# Tuning a nanobody against cyanobacterial PurS

A tryptophan on a β-strand is the lone aromatic residue of this site on PurS, a subunit of phosphoribosylformylglycinamidine synthase from Cyanobacteriota. Beside that strand lies a helical surface rich in acidic side chains. All structures and outcomes here were computed, so each verdict reflects a predicted interface score and no measured affinity.

Target: MPLYRARVQVSLRPSVLDPAGEATRAAAARLGVDGISRLRIGKAIEVELEAEDSERARAQLELLSDRLLANPVIENWQLDFISDTSAGA

Starting nanobody: QVQLVESGGGLVQAGGSLRLSCAASGRTDSIAQMGWFRQAPGKEREFVAAISWISGRTYYADSVKGRFTISRDNAKNTVYLQMNSLKPEDTAVYYCAAFRNSRSNFEPEEVDYWGQGTQVTVSS

In silico complex, binder last:
């Protein structure tokens, strides 16, 4: 079965407070970087999975993202396949 | 490229129903999700509903949950928006949209292909 490589980016919804982001912003000011007006922390999750085709892989990754990788109440996700065509170009 | 053609708009009284259709043509194998946005006069386009092309997973704006239902017909490359319990606030131009990558948050700036729009007018 073909191997698919993807990245799922998970981030807090804009209206959700991000205490870790604010703590990091405060720490940046101590390092002399005090012009940061907004700092938000998210997750980048790289997934490799075997699937019969790209459509099946996408459907499985959508399910995974909706049910496991992101909390739908407070987080958004975005799925991108990592290009394997750079190796096959 | 992908071409999107909407139909089904019109004038309806509050409490009524309409069904919008959007037929996709061209390189439709590149579409991950399809959906609808709307734009009322003087306002920005806002998300209404989306459906994942293969998995059928659906996403709705809070303002339309329970009233609108998105669906698709794979054989016809068409998505539908069933709009029930319509309110004057639903008056807008409704745009079909398509995305090449999957997501759970839908912003107009990330739409890859737009339809030309169909007017929906809900009278009181």
């Amino acid at each position: 079965m073909p191997l698919y490589r993807a990245r799922v980016q998970v981030s807090l919804r804009p209206s959700v407070l991000d205490p870790a982001g604010e703590a990091t912003r405060a720490a940046a000011a101590r390092l002399g970087v005090d012009g940061i007006s907004r700092l938000r922390i998210g997750k980048a999750i790289e997934v490799e999975l075997e699937a019969e085709d790209s459509e099946r892989a996408r459907a499985q990754l959508e399910l995974l993202s909706d049910r496991l990788l992101a909390n739908p109440v407070i987080e958004n996700w975005q799925l991108d396949f990592i290009s394997d065509t750079s190796a096959g170009a | 490229q992908v071409q999107l053609v909407e139909s089904g708009g019109g004038l309806v009284q509050a409490g009524g129903s309409l069904r919008l259709s959007c037929a996709a043509s061209g390189r439709t194998d590149s579409i991950a999700q399809m959906g609808w946005f709307r734009q009322a006069p003087g306002k920005e386009r806002e998300f209404v509903a989306a459906i994942s092309w293969i998995s059928g997973r659906t996403y709705y704006a809070d303002s339309v949950k329970g009233r609108f239902t998105i669906s698709r017909d794979n054989a016809k490359n068409t998505v539908y928006l069933q709009m029930n319990s319509l309110k004057p606030e639903d008056t807008a131009v409704y745009y079909c949209a398509a995305f090449r990558n999957s997501r759970s948050n839908f912003e107009p700036e990330e739409v890859d292909y737009w339809g030309q729009g169909t007017q929906v007018t809900v009278s009181s």

Numbering is sequential along each chain, with no antibody scheme. At the start, the binder's CDR2 lay against target helix residues E55, A59, E62 and D66, while A32 of CDR1 touched target R58. CDR3 ran along the target strand from N76 to D80.

## 1. S104A and N105Q

This pair of CDR3 changes was far inferior to the start by the score. Binder S104 had hydrogen-bonded to the backbone of target W77 through both its own backbone and its hydroxyl. Alanine kept the backbone bond and packing but lost the hydroxyl bond, while binder Q105 gained a hydrogen bond to target N76. The missing hydroxyl is a plausible cause, though the changes were not separated.

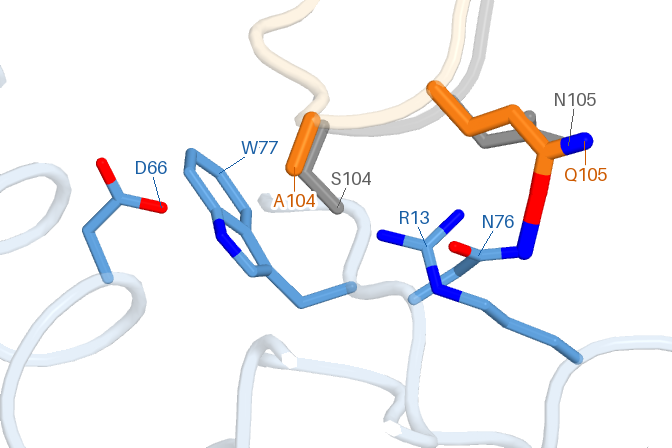
S104A and N105Q near target N76 and W77, with old side chains in gray, new ones in orange and target residues in blue. Each close-up shows one of several predicted models, with close polar atoms joined by dashes; some don't hold up in repeat predictions, and the text doesn't count them.

## 2. S104R

Arginine at binder position 104 was expected to reduce affinity sharply. The variant could not be placed reliably on the target. Arginine is long and has no hydroxyl, so it probably did not suit a spot where the binder's backbone lay directly against that of target W77.

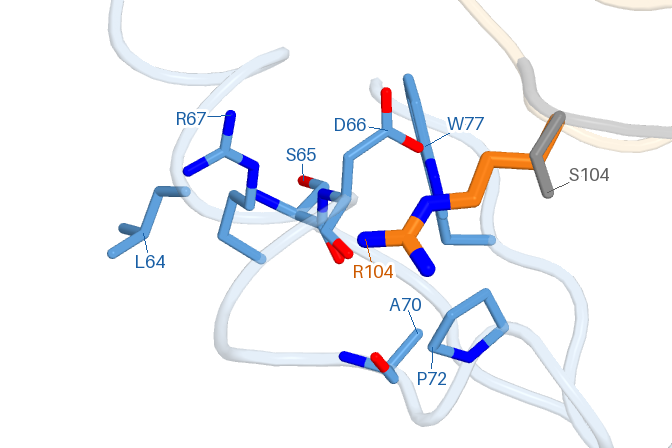
S104R laid onto the earlier design's pose, near target S65, D66 and W77.

## 3. S104F and N105Q

Together, these changes were expected to hurt badly. No dependable complex emerged to show what became of the contacts with target W77 and N76. A phenyl ring may have crowded the paired backbones, but the glutamine could also have contributed.

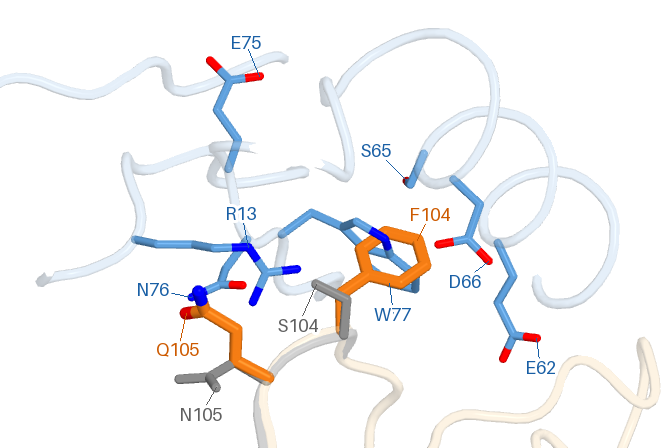
S104F and N105Q superimposed on the earlier design's pose, beside target D66, N76 and W77.

## 4. I54V and R103D

By the score, this variant was far inferior to the start. Binder I54 in CDR2 had rested against target E55, and R103 in CDR3 against target Q78; where their replacements sat was uncertain. Valine only trims a carbon, whereas aspartate reverses a charge near an acidic site. Repulsion is a reasonable guess that this pair cannot confirm.

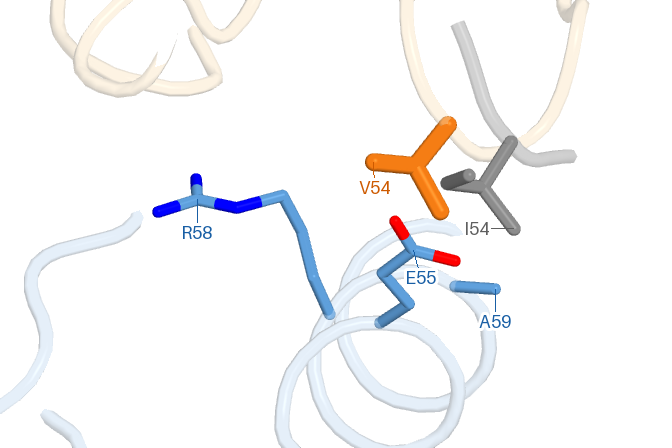
I54V beside target E55, R58 and A59.

## 5. S102R and R103L

A large drop in affinity was expected from these neighbouring CDR3 changes. Binder S102 had bridged the two halves of the site, hydrogen-bonding to target R58 and E62 on the helix and pairing its backbone with target L79 on the strand. The variant had no trustworthy placement. Arginine may be too large for that junction, although the leucine's share is unknown.

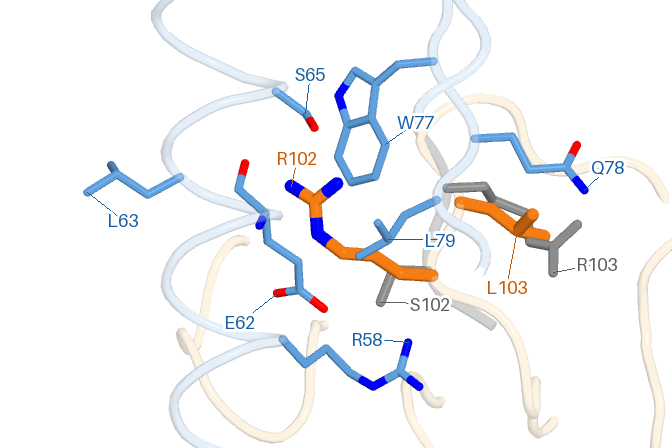
S102R and R103L laid onto the earlier design's pose, among target R58, E62, Q78 and L79.

## 6. Y59F and R103A

This combination was expected to hurt considerably. Binder Y59 in CDR2 had leaned on target D66 and hydrogen-bonded to it, but phenylalanine made no lasting contact. Binder A103 still touched target Q78. The nanobody shifted, taking its S55 off target A59 and its R57 away from target R67. The tyrosine hydroxyl may have anchored CDR2, though its removal was not tested alone.

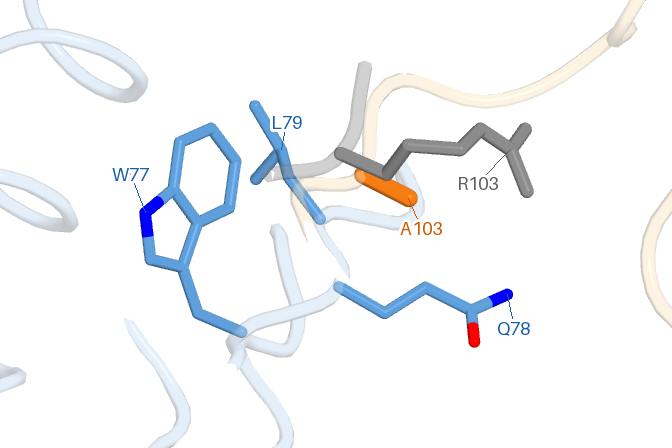
R103A with target W77, Q78 and L79.

## 7. I54S

Serine at binder position 54 was expected to enhance affinity, and this variant became the running best. Isoleucine had touched only target E55, whereas serine lay against E55, R58 and A59. A small polar side chain probably let CDR2 settle more closely onto this charged stretch of helix.

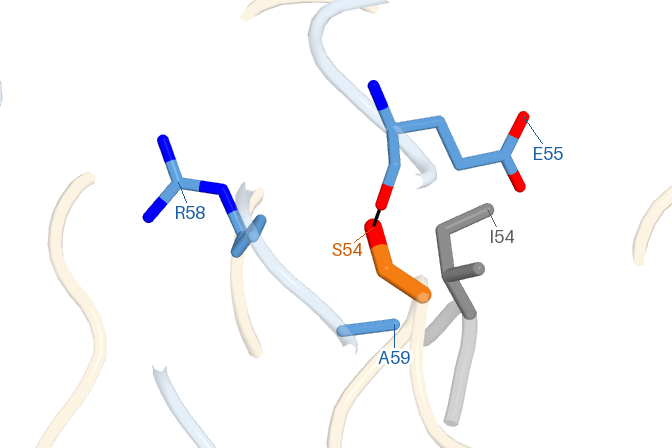
I54S next to target E55, R58 and A59.

## 8. S104G

With I54S carried forward, S104G was inferior to the running best by the score. Glycine preserved the backbone bond to target W77 but gave up the hydroxyl bond and the packing. Because this change came alone, it suggests that the serine side chain itself contributed, and that smallness was not enough. Added loop flexibility may also have had a cost.

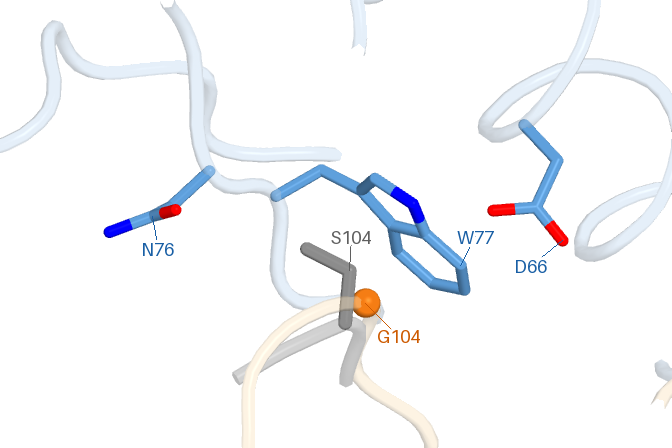
S104G near target D66, N76 and W77.

## 9. S54D and N105V

These changes were expected to reduce affinity greatly. Binder S54 had sat against target E55, R58 and A59, and binder N105 against target N76, but the new arrangement was unresolved. Aspartate could have been repelled by target E55, and valine removed a polar amide from beside the strand. Either might account for the loss.

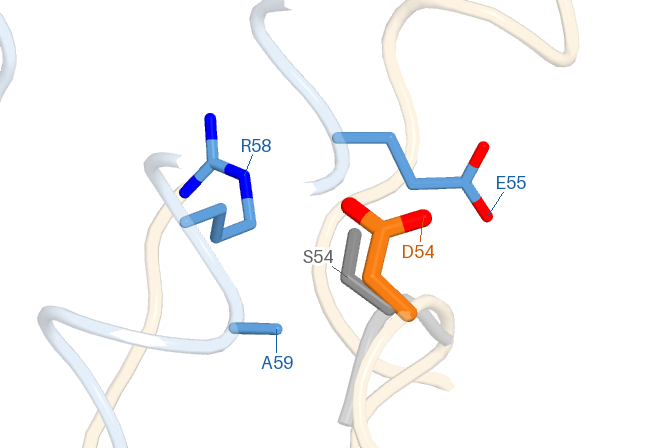
S54D superimposed on the earlier design's pose, with target E55, R58 and A59.

## 10. N101V and R103W

The score rated this CDR3 pair far inferior to the running best. Binder N101 had hydrogen-bonded to target D80, while binder R103 only grazed target W77 and Q78. The variant docked differently, with V101 on target N76 and W103 against target R13, E75 and N76. Those new contacts apparently did not make up for leaving the original arrangement.

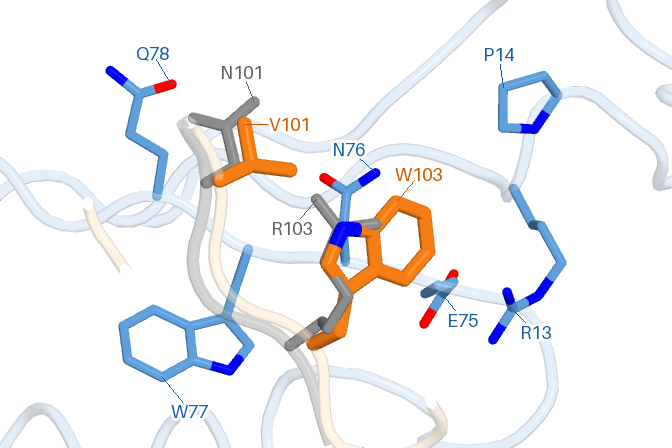
R103W and N101V near target R13, E75 and N76, with the old binder laid onto the new pose.

## 11. R57Y and S104F

Adding these two aromatics was expected to hurt severely. Binder R57 in CDR2 had formed a salt bridge with target D66, which tyrosine cannot do, and binder S104 had bonded to target W77. No reliable geometry was obtained, but the outcome fits the other variants with bulk at position 104.

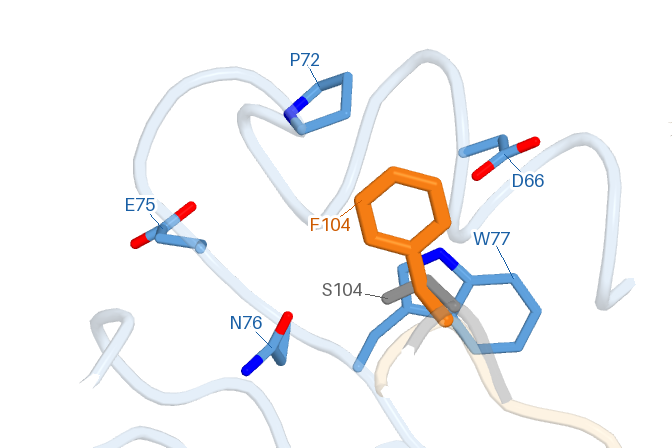
S104F among target D66, N76 and W77.

## 12. A32W and S104F

This variant was far inferior by the score. Large rings replaced small binder residues that had lain against target R58 and W77, and the nanobody found no convincing position. Since every other variant containing S104F also fared badly, this says little about tryptophan in CDR1.

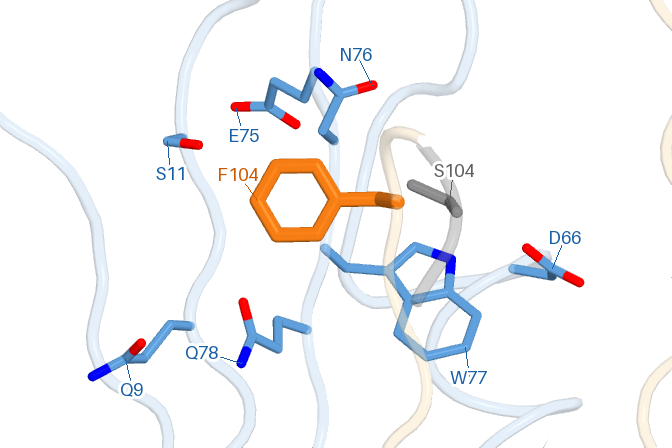
S104F laid onto the earlier design's pose, near target N76, W77 and Q78.

## 13. R57I and N101S

The pair was expected to help, and both changes joined I54S in the running best. Binder I57 kept arginine's packing against target E62 and D66, losing the salt bridge but also removing a positive charge from near target R67. Binder S101 gave up the hydrogen bond to target D80 and only brushed the surface. Elsewhere, binder S52 lost its hydrogen bond to target E62.

The prediction thus improved despite the loss of polar bonds. Relief of charge repulsion is one possible reason, but neither change can be credited alone.

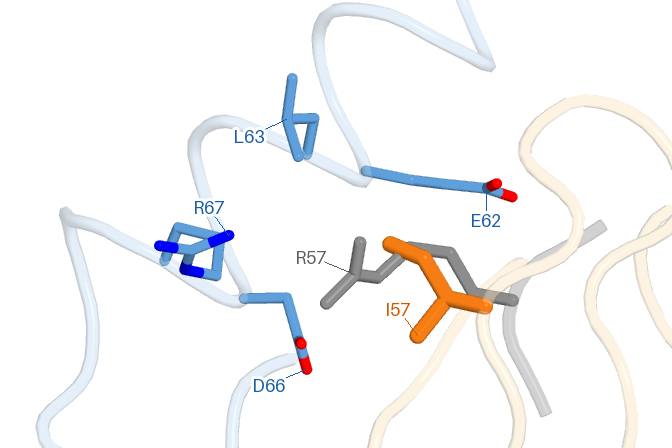
R57I beside target E62, L63, D66 and R67.

## 14. S52H

Histidine at this CDR2 position was expected to reduce affinity steeply. Binder S52 had scarcely reached target E62. Histidine pressed against target E62 and W77, while binder I57 lost its contact with E62. The ring may have gained its contacts by disturbing a better fit nearby.

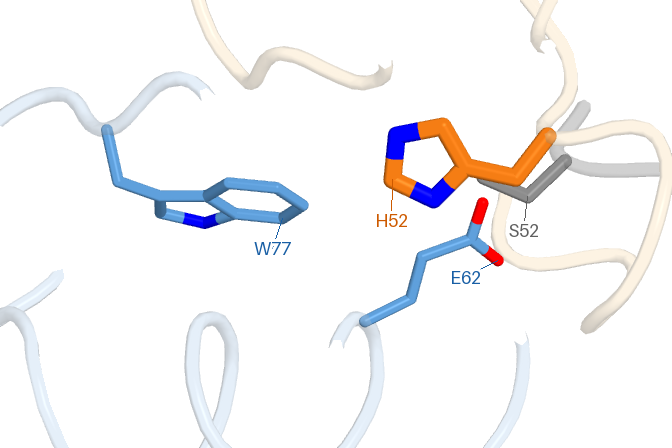
S52H with target E62 and W77.

## 15. S55R

By the score, S55R was far inferior to the running best. Binder S55 in CDR2 had nestled against target A59 and E62, hydrogen-bonding to the latter. Arginine gave no reliable complex. Its charge would seem to suit the acidic helix, so lack of room is the likelier explanation.

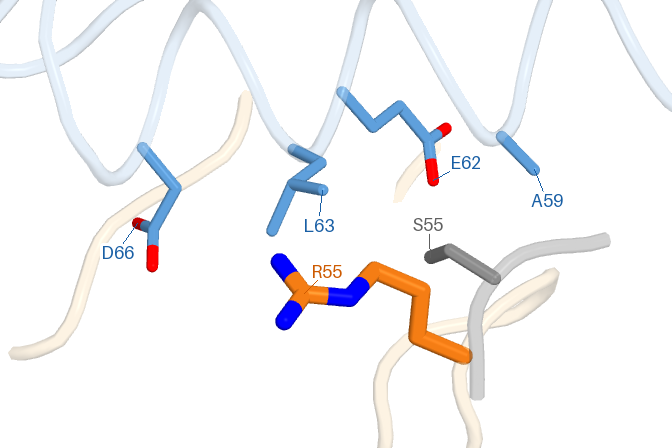
S55R near target A59, E62, L63 and D66.

## 16. I57L

Leucine at binder position 57 was about level with isoleucine by the score, so the running best kept I57. Both side chains lay against target E62 and D66, suggesting that the exact branching mattered little here.

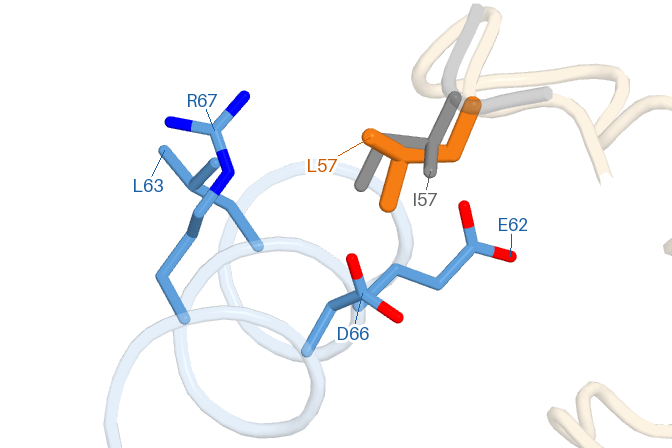
I57L beside target E62, D66 and R67.

## 17. S102E

Glutamate at binder position 102 was expected to hurt greatly. It kept the backbone bond to target L79 and formed a salt bridge with target R58, but put a negative charge beside target E62, to which serine had hydrogen-bonded.

The effects spread. Binder S52 and Y59 gained hydrogen bonds to target E62, and binder S101 to target Q78. Meanwhile, binder A32 and S54 came off target R58, and binder I57 off target D66. Repulsion and lost packing probably outweighed the new bonds.

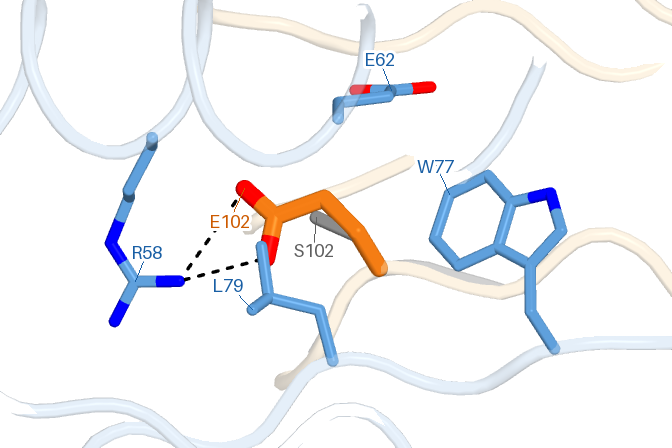
S102E among target R58, E62, W77 and L79.

## The best design and what PurS wants

The overall best was variant 13, carrying I54S, R57I and N101S. It was far superior to the start by the score, and its interface was predicted with confidence.

Final nanobody: QVQLVESGGGLVQAGGSLRLSCAASGRTDSIAQMGWFRQAPGKEREFVAAISWSSGITYYADSVKGRFTISRDNAKNTVYLQMNSLKPEDTAVYYCAAFRSSRSNFEPEEVDYWGQGTQVTVSS

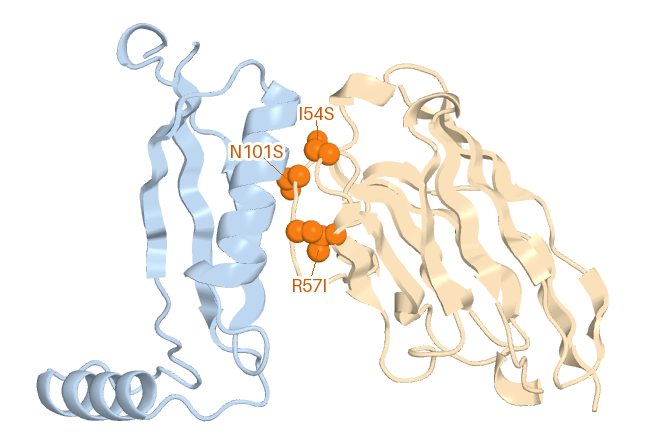
The whole final complex, with the target in pale blue, the binder in pale orange and the side chains that differ from the start as orange spheres.

In CDR3, the predictions favor serines at 102 and 104, whose backbones pair with target L79 and W77. Binder S102 also bonds to target R58 and E62, while the S104 hydroxyl reaches the backbone of target W77. Binder R103 and N105 rest on target Q78 and N76, but neither they nor position 101 were changed alone, so their needs are less certain.

Along the helix, the predictions favor small polar residues at binder positions 52, 54 and 55. Isoleucine and leucine serve about equally at 57, at least alongside S101. Binder Y59, bonded to target D66, and binder A32, against target R58, seem worth keeping, though that evidence comes from paired changes.

They disfavor bulk at binder positions 52, 55 and 104, glycine at 104, and a negative charge at 102. Overall, the modelled site prefers a close fit of small hydroxyl-bearing residues, and an added salt bridge or hydrogen bond is no guarantee of better predicted affinity.